# Designing a minibinder against a GntR family regulator

A tryptophan stands out in this site on a DNA-binding GntR family transcriptional regulator from Streptosporangium. Its broad indole ring shares the surface with basic side chains and a stretch of accessible backbone.

Target sequence: MIDFEGPRTVWEQVYEILRDRIVRGEYKVNHPIASQVQIVDEFGIARGTAEKIRKKLVQDGYVVTVSGRGTYVRPREDWNPQRSEEL

Starting minibinder, 94 residues: SSLSDKQVRDLYFKIRKGKVTDIIELVVIQGFVDYYDEEDEDDDDIDNLADSAQRILNKNKGNGYAKKKKKSKKFQKDMFDQFKKVIKEEKAKQ

Co-folded model of the target and the binder:
């Protein structure tokens, strides 16, 4: 459930959902996650927000974007969850 | 060509409440989201406003606003900047 009026940003809430799907194995290593279109359709957020979430997932080591192919789950050893806790 | 300060402030609160159905206002918030989508903005309050605006646009897809003439890039930027100003002013009241 996304809270559009609370103290947490919408993109952080969606980021956490997608990250949890990766960590739980819902998205398999070396397999794609939801596309930008799918994220926009599922959560009803702006395309720019979906892009910000994807960039954050890349930054945190969870995914890699391959131009023209999609965004794929990286190997577990690349994941850097501790950086998210500093905020 | 721009909205007045009061009109911008009123629209800001309508977006926050999710209660925009006027076609002219929908065209304006579509322009705001279009500008936001093209800019790499790093501001949580703008992000939240853009996502609230997108929710309104999604609810009103059958309204016909999408067929209206798009506002110029300059107008979109001016509206984007005015929303940022309102956000800053409202935060100062906290």
């Amino acid at each position: 459930m996304i809270d559009f009026e609370g103290p947490r940003t919408v993109w952080e809430q969606v980021y956490e959902i997608l990250r949890d799907r990766i960590v739980r194995g819902e998205y398999k290593v070396n397999h794609p996650i939801a596309s930008q279109v799918q994220i926009v359709d599922e959560f009803g957020i702006a395309r720019g927000t979906a892009e910000k979430i994807r960039k954050k997932l890349v930054q945190d080591g969870y995914v890699v974007t391959v131009s023209g192919r999609g965004t794929y789950v990286r190997p577990r050893e690349d994941w850097n969850p501790q950086r998210s806790e500093e905020l | 060509s721009s909205l007045s300060d009061k009109q911008v402030r009123d629209l800001y609160f309508k977006i926050r409440k999710g209660k925009v159905t006027d076609i002219i206002e929908l065209v304006v918030i579509q322009g705001f989201v279009d500008y936001y989508d093209e800019e790499d903005e790093d501001d949580d309050d703008i992000d939240n406003l853009a996502d609230s605006a997108q929710r309104i646009l999604n609810k009103n897809k059958g309204n016909g606003y999408a067929k209206k003439k798009k506002k110029s890039k300059k107008f979109q930027k001016d509206m984007f900047d005015q929303f940022k100003k309102v956000i800053k002013e409202e935060k100062a009241k906290q």

All structures and binding effects here are model predictions, so experiments might tell a different story.

The binder meets the target through helix 2, helix 3 and the acidic loop between them. Each trial makes one or more replacements in the parent, the best design so far, and is compared with it. Replacements are carried forward only where stated.

## Trial 1: K14R

Binder Lys14, in helix 1, has no consistent contact with the target. Arginine here is predicted to stabilize the complex, and K14R is carried forward. Arg14 finds no partner either. Elsewhere, binder Asp47 gains a hydrogen bond to target Trp11, and binder Tyr36 trades its hydrogen bond to target Thr49 for packing, so the benefit may be indirect.

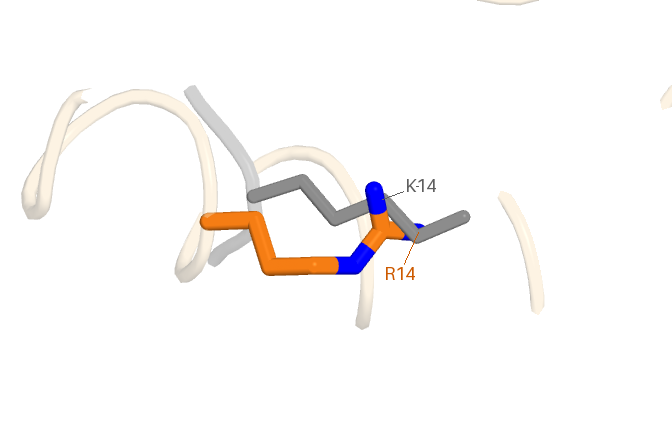
K14R, with the old side chain gray and the new one orange; target residues, blue in close-ups, are too distant to appear. Throughout, dashed lines are the polar contacts of just the one model drawn; the discussion ignores those that don't recur across predictions.

## Trial 2: Y36L+E41Y+S52K

Binder Tyr36, in helix 2, rests against target Ala46, Gly48 and Thr49. The backbone of binder loop residue Glu41 hydrogen-bonds to target Lys52, and Ser52 in helix 3 grazes target Phe4. The variant is a far poorer predicted binder. It cannot be placed reliably on the target; losing the tyrosine ring is a plausible cause, though not isolated.

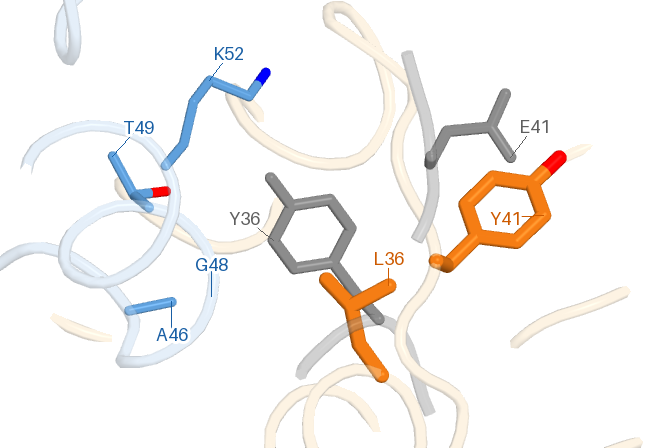
Y36L and E41Y beside target Ala46, Gly48, Thr49 and Lys52.

## Trial 3: D44N+N58Q

In binder helix 3, Asp44 lies against target Thr9, near the like-charged target Glu12, while Asn58 hydrogen-bonds to the backbone of target Gly44. The pair is expected to reduce affinity. Binder Asn44 keeps the packing, but the longer Gln58 only brushes the target, and binder Asp47 loses hold of target Trp11. These losses may outweigh any relief of charge repulsion.

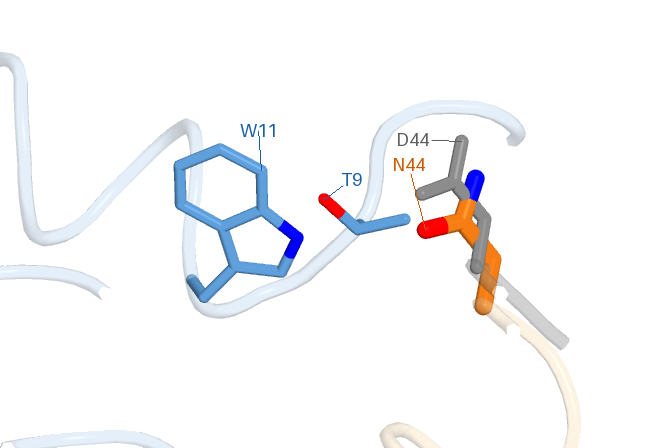
D44N with target Thr9 and Trp11.

## Trial 4: R16N+D47A+A50T

Binder Asp47, in helix 3, touches target Trp11, Thr49 and Lys52, with a hydrogen bond to the tryptophan and a salt bridge to the lysine. Binder Arg16 (helix 1) and Ala50 (helix 3) skim target Glu5 and Ala46, respectively. The combination is predicted to destabilize the complex greatly. No dependable binding geometry emerges, so contacts cannot show which replacement is responsible.

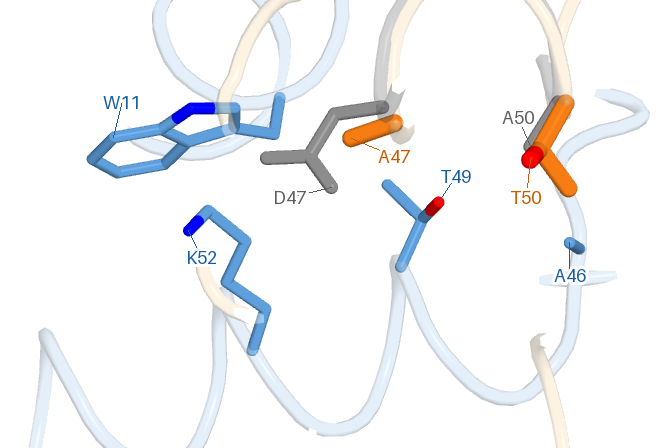
D47A and A50T near target Trp11, Ala46, Thr49 and Lys52.

## Trial 5: E41N+D51P+S52L

Binder Asp51, in helix 3, nestles against target Val10, Ile45 and Thr49, hydrogen-bonding to that threonine and the target's Ala46 backbone. Binder Glu41 bonds through its backbone to target Lys52, and binder Ser52 just reaches target Phe4. This design is a poorer predicted binder. Its Leu52 now packs against target Phe4, but Asn41 disengages and Pro51 keeps only target Val10. Proline cannot supply the aspartate's hydrogen bonds and probably strains the helix.

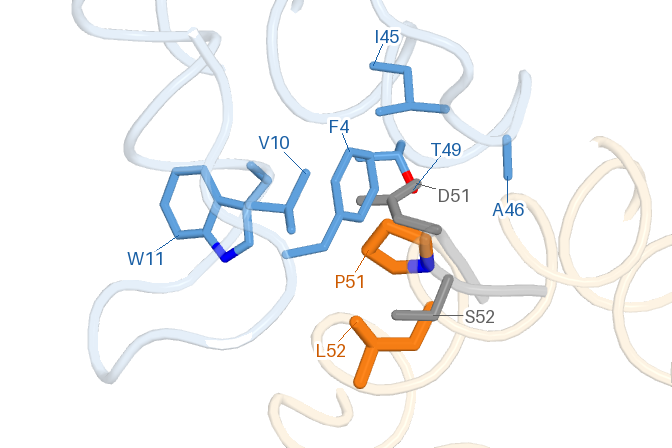
D51P and S52L among target Phe4, Val10, Ile45, Ala46 and Thr49.

## Trial 6: M79L

Binder Met79 sits in helix 4, without a lasting target contact. Leucine is expected to reduce affinity. It makes no contact itself, yet binder Glu41 and Asp47 lose their hydrogen bonds to target Lys52 and Trp11, while binder Tyr36 regains one to target Thr49. Altered packing within the binder might be the link.

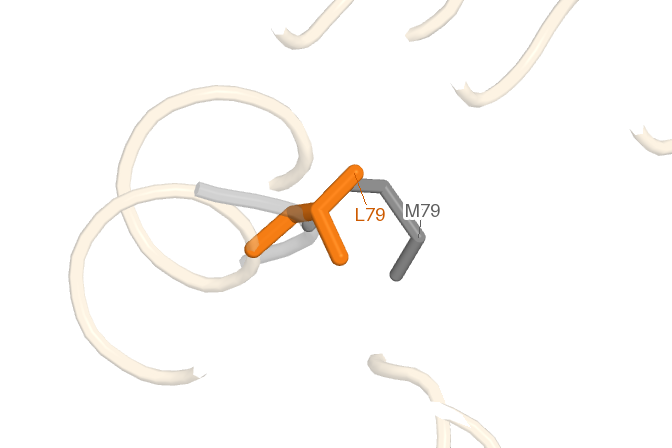
M79L, with no target residue near enough to draw.

## Trial 7: D37N+D42P+D47A

Binder Asp37, in helix 2, hydrogen-bonds to the backbone of target Arg47 and Gly48 and forms a salt bridge with that arginine. Asp42, in the binder's loop, grazes target Lys52, while binder Asp47 engages target Trp11, Thr49 and Lys52. Replacing these aspartates is expected to enhance affinity, and the variant becomes the parent.

Binder Asn37 keeps the backbone bonds without the salt bridge. Target Lys52 now hydrogen-bonds to the backbone of binder Pro42, lies against binder Ala47 and pairs with binder Asp44, which shifts from target Thr9 to Trp11. The small alanine may make room for this arrangement, and proline may steady the loop.

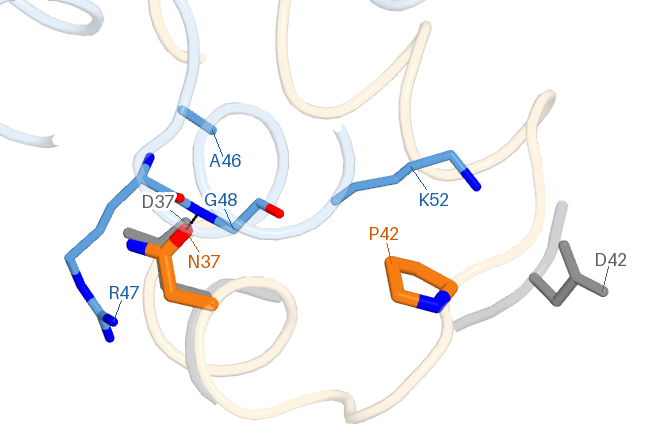
D37N and D42P with target Ala46, Arg47, Gly48 and Lys52.

## Trial 8: F80I

Phe80, in binder helix 4, does not regularly touch the target. Its replacement by isoleucine is predicted to destabilize the complex. Ile80 also stays off the interface, but binder Asp40 loses its salt bridge to target Lys55. The ring may support the binder's fold; direct contacts offer no explanation.

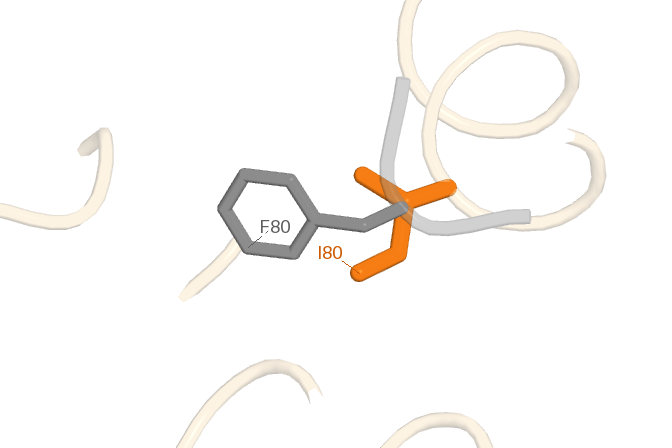
F80I, with no target residue within drawing range.

## Trial 9: P42N+R55L

Binder Pro42 offers its loop backbone to target Lys52, and Arg55 in helix 3 leans on target Phe4. The result is a poorer predicted binder. Both contacts survive, leaving the decline unexplained, though a looser loop or the lost positive charge could contribute.

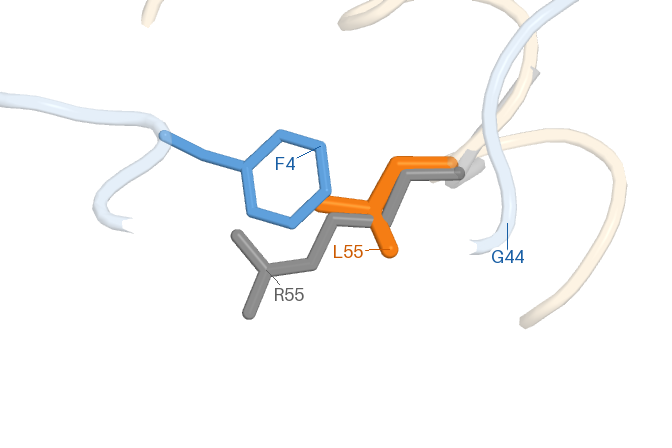
R55L next to target Phe4 and Gly44.

## Trial 10: Y36P+A47K+D51F

Binder Tyr36 and Asp51 both hydrogen-bond to target Thr49, while binder Ala47 touches target Lys52. Together the replacements are expected to reduce affinity sharply, and no reliable complex is predicted. Each is suspect: proline can disrupt helix 2, lysine brings positive charge toward target Lys52, and phenylalanine puts bulk where a polar group fitted.

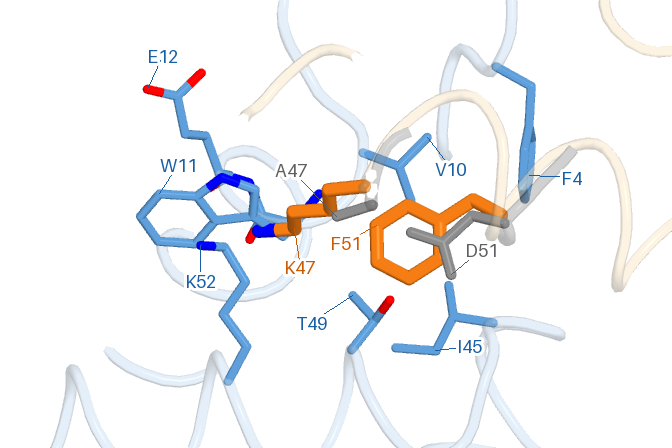
D51F and A47K, overlaid on the parent's pose, near target Val10, Trp11, Ile45, Thr49 and Lys52.

## Trial 11: A50Y+D51L

In binder helix 3, Ala50 lightly touches target Ala46, and Asp51 hydrogen-bonds to that residue's backbone and to target Thr49. This pair is predicted to destabilize the complex severely, leaving the binder's placement uncertain. Leucine resembles aspartate in shape but cannot make its side-chain hydrogen bonds, and tyrosine may crowd the target backbone.

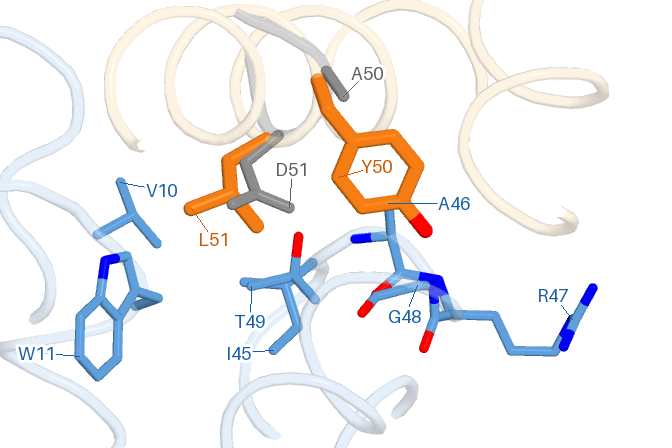
D51L and A50Y, overlaid on the parent's pose, near target Val10, Ile45, Ala46, Arg47 and Thr49.

## Trial 12: E38Q+A47S+D51M

Binder Glu38, in helix 2, forms a salt bridge with target Arg47. Binder Ala47 meets target Lys52, and binder Asp51 bonds to target Ala46 and Thr49. The variant is a much poorer predicted binder, with no trustworthy interface to inspect. Losing the Asp51 carboxylate is again a likely cause, although the other replacements may add to it.

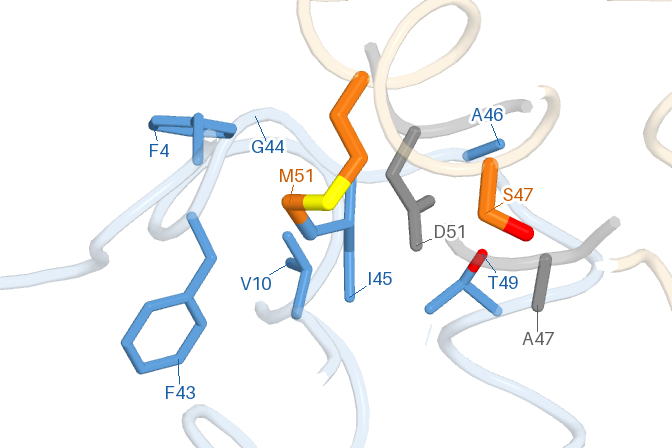
D51M and A47S with target Phe4, Val10, Ile45, Ala46 and Thr49.

## Trial 13: E38D+D44N+R55F

Binder Glu38 pairs with target Arg47, binder Asp44 lies against target Trp11 and pairs with target Lys52, and binder Arg55 contacts target Phe4. The set is expected to reduce affinity. Asp38 preserves its salt bridge, whereas Asn44 hydrogen-bonds to the tryptophan but loses the lysine. Phe55 only skims target Phe4 and Gly44. The missing charge pair and looser packing probably share the blame.

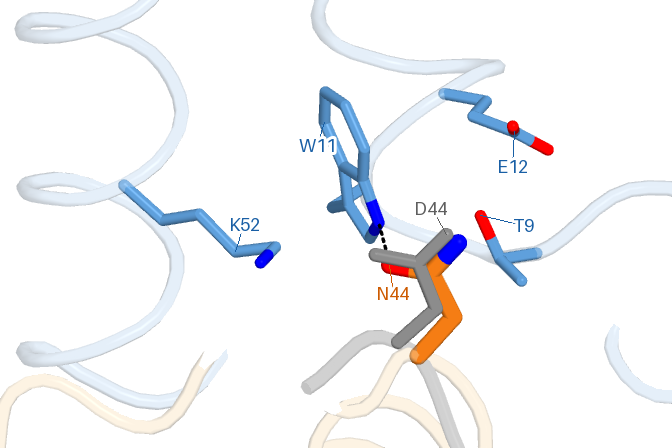
D44N among target Thr9, Trp11, Glu12 and Lys52.

## Trial 14: D40Q+I56V

Asp40, in the binder's loop, holds target Lys55 through a backbone hydrogen bond and a salt bridge. Binder Ile56, in helix 3, has no persistent target contact. These replacements are predicted to stabilize the complex, and both are carried forward. Gln40 keeps the backbone bond while binder Glu41 takes over the salt bridge, perhaps with better geometry. Val56 remains off the interface, but an indirect contribution cannot be excluded.

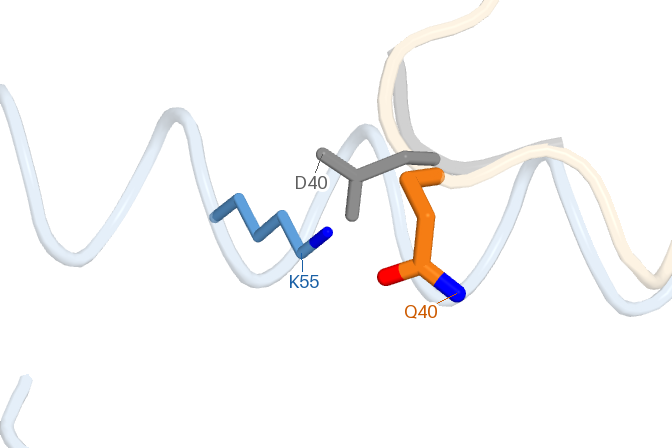
D40Q beside target Lys55.

## Trial 15: R16M+Y36V

Binder Arg16 makes glancing contact with target Glu5. Binder Tyr36 covers target Ala46 and Gly48 and hydrogen-bonds to target Thr49. A far poorer predicted binder results, with no well-defined position on the target. Valine lacks tyrosine's reach and hydroxyl, making Y36V the likelier cause.

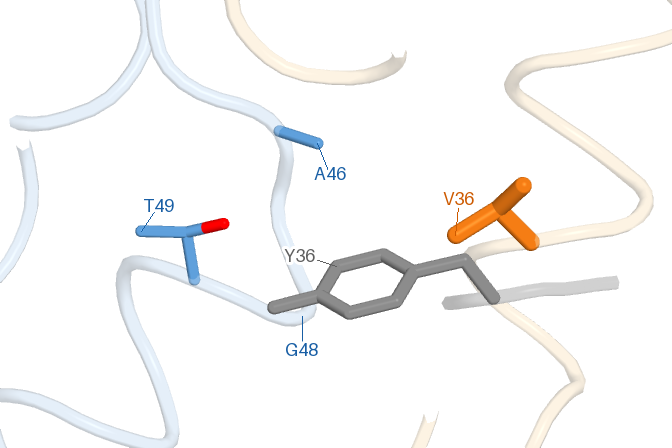
Y36V facing target Ala46, Gly48 and Thr49.

## Trial 16: N37R+D44N

Binder Asn37 hydrogen-bonds to the backbone of target Arg47 and Gly48, while binder Asp44 bonds to target Trp11 and pairs with target Lys52. The replacements are expected to reduce affinity greatly. The new contacts are uncertain, but adding an arginine beside target Arg47 and removing an acid beside target Lys52 both seem ill suited to this basic surface.

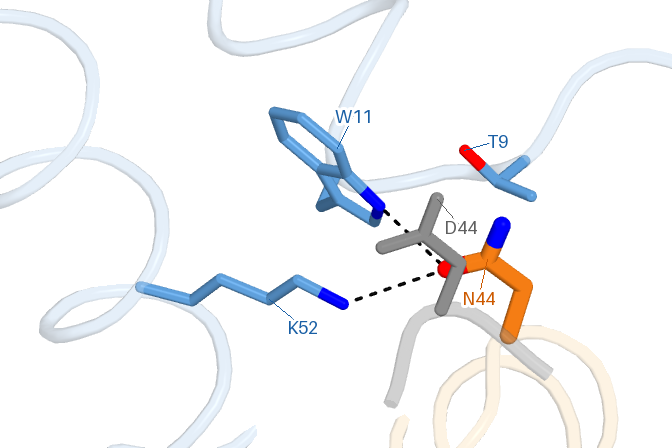
D44N near target Thr9, Trp11 and Lys52.

## Trial 17: Y36F+E38A+D51G

Binder Tyr36 and Asp51 share target Thr49 as a hydrogen-bond partner; binder Glu38 has no stable contact in this parent. The combination is predicted to destabilize the complex strongly, and no convincing binding mode remains. A likely reason is the removal of both groups that bond to the threonine, and glycine may also loosen helix 3.

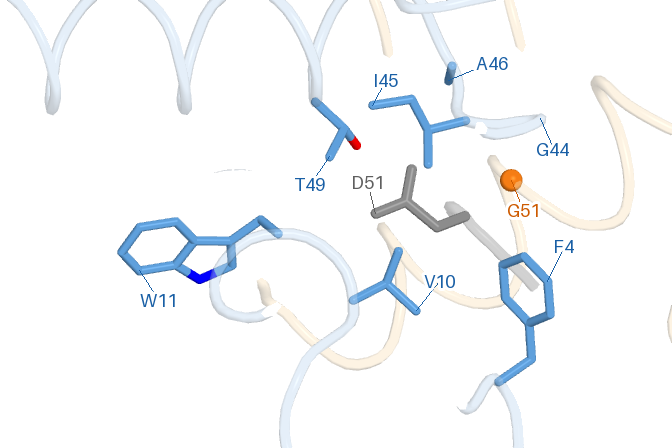
D51G with target Val10, Ile45, Ala46 and Thr49.

## Trial 18: A47D

Binder Ala47, in helix 3, rests against target Lys52. Restoring the original aspartate, on its own, is expected to reduce affinity by a wide margin.

Binder Asp47 recovers its hydrogen bond to target Trp11 and salt bridge to target Lys52. However, binder Tyr36 loses its hydrogen bond to target Thr49, and binder Gln40 and Glu41 release target Lys55. The aspartate's local gains appear to cost better interactions elsewhere, and burying a charge near binder Asp44 may be unfavorable too. This suggests that alanine helps in trial 7, and that the decline in trial 4 involves the accompanying replacements.

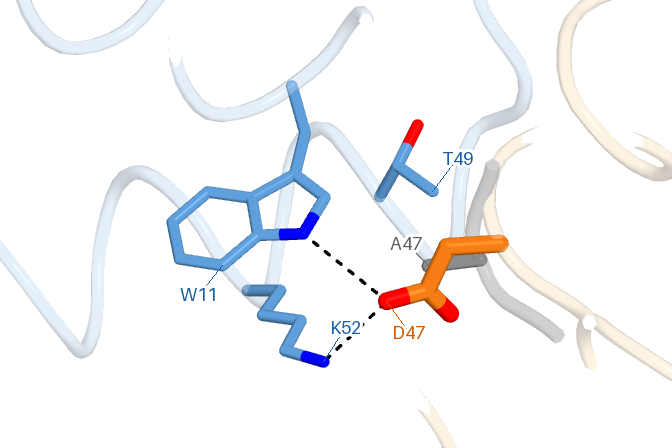
A47D among target Trp11, Thr49 and Lys52.

## Trial 19: E38W+P42D+R55Q

Binder Glu38 lacks a regular partner, and binder Pro42 bonds through its backbone to target Lys52. Binder Arg55 lies on target Phe4 and forms a salt bridge with target Glu5. This variant is a poorer predicted binder. Its Asp42 adds a salt bridge to target Lys52, and Gln55 exchanges the charge pair for hydrogen bonds to the backbone of target Phe43 and Gly44; Trp38 stays unengaged. Meanwhile, the loop lets go of target Lys55 and binder Asp44 loses its packing against target Trp11, which may outweigh the gains.

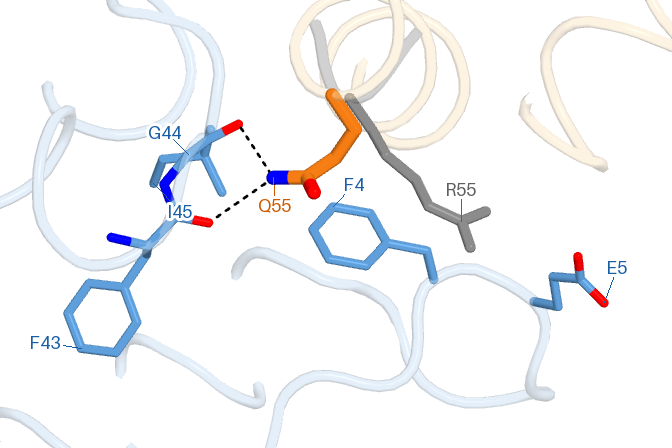
R55Q near target Phe4, Glu5, Phe43, Gly44 and Ile45.

## The final design

The best design comes from trial 14 and carries K14R+D37N+D40Q+D42P+D47A+I56V. It is a far better predicted binder than the starting design, and its interface is modelled with confidence.

Final sequence: SSLSDKQVRDLYFRIRKGKVTDIIELVVIQGFVDYYNEEQEPDDDIANLADSAQRVLNKNKGNGYAKKKKKSKKFQKDMFDQFKKVIKEEKAKQ

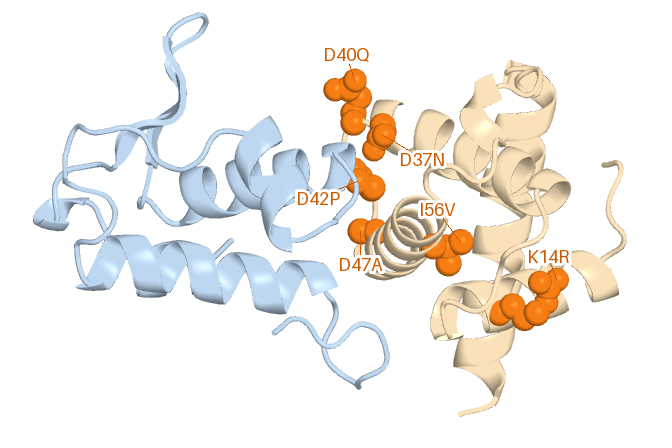
The final complex, with the target pale blue, the binder pale orange and side chains that differ from the start as orange spheres.

## What this target wants

The predictions favor polar groups fitted to the target segment from Ala46 to Thr49. On the binder, Asp51 bonds to its backbone and threonine, Tyr36 supplies a ring and a hydroxyl, and Asn37 meets the backbone without needing a charge. Every variant replacing Tyr36 or Asp51 is a poorer predicted binder, although neither is changed alone.

Around target Trp11 and Lys52, the favored binder has aspartate at 44 and a small, neutral alanine at 47. Its loop, with Gln40, Glu41 and Pro42, offers backbone hydrogen bonds and an acid to the target's lysines. Further along the interface, binder Asn48 and Asn58 bond to target backbone, binder Gln54 lies against target Ile45 and Ala46, and binder Arg55 spans target Phe4 and Glu5.

The predictions argue most clearly against aspartate at binder position 47, despite its extra contacts. Combined replacements also disfavor nonpolar residues at 51, losing the tyrosine at 36, arginine at 37 and asparagine at 44. Away from the interface, they favor Arg14 in the binder and leaving its Met79 and Phe80 intact, each supported by a single replacement.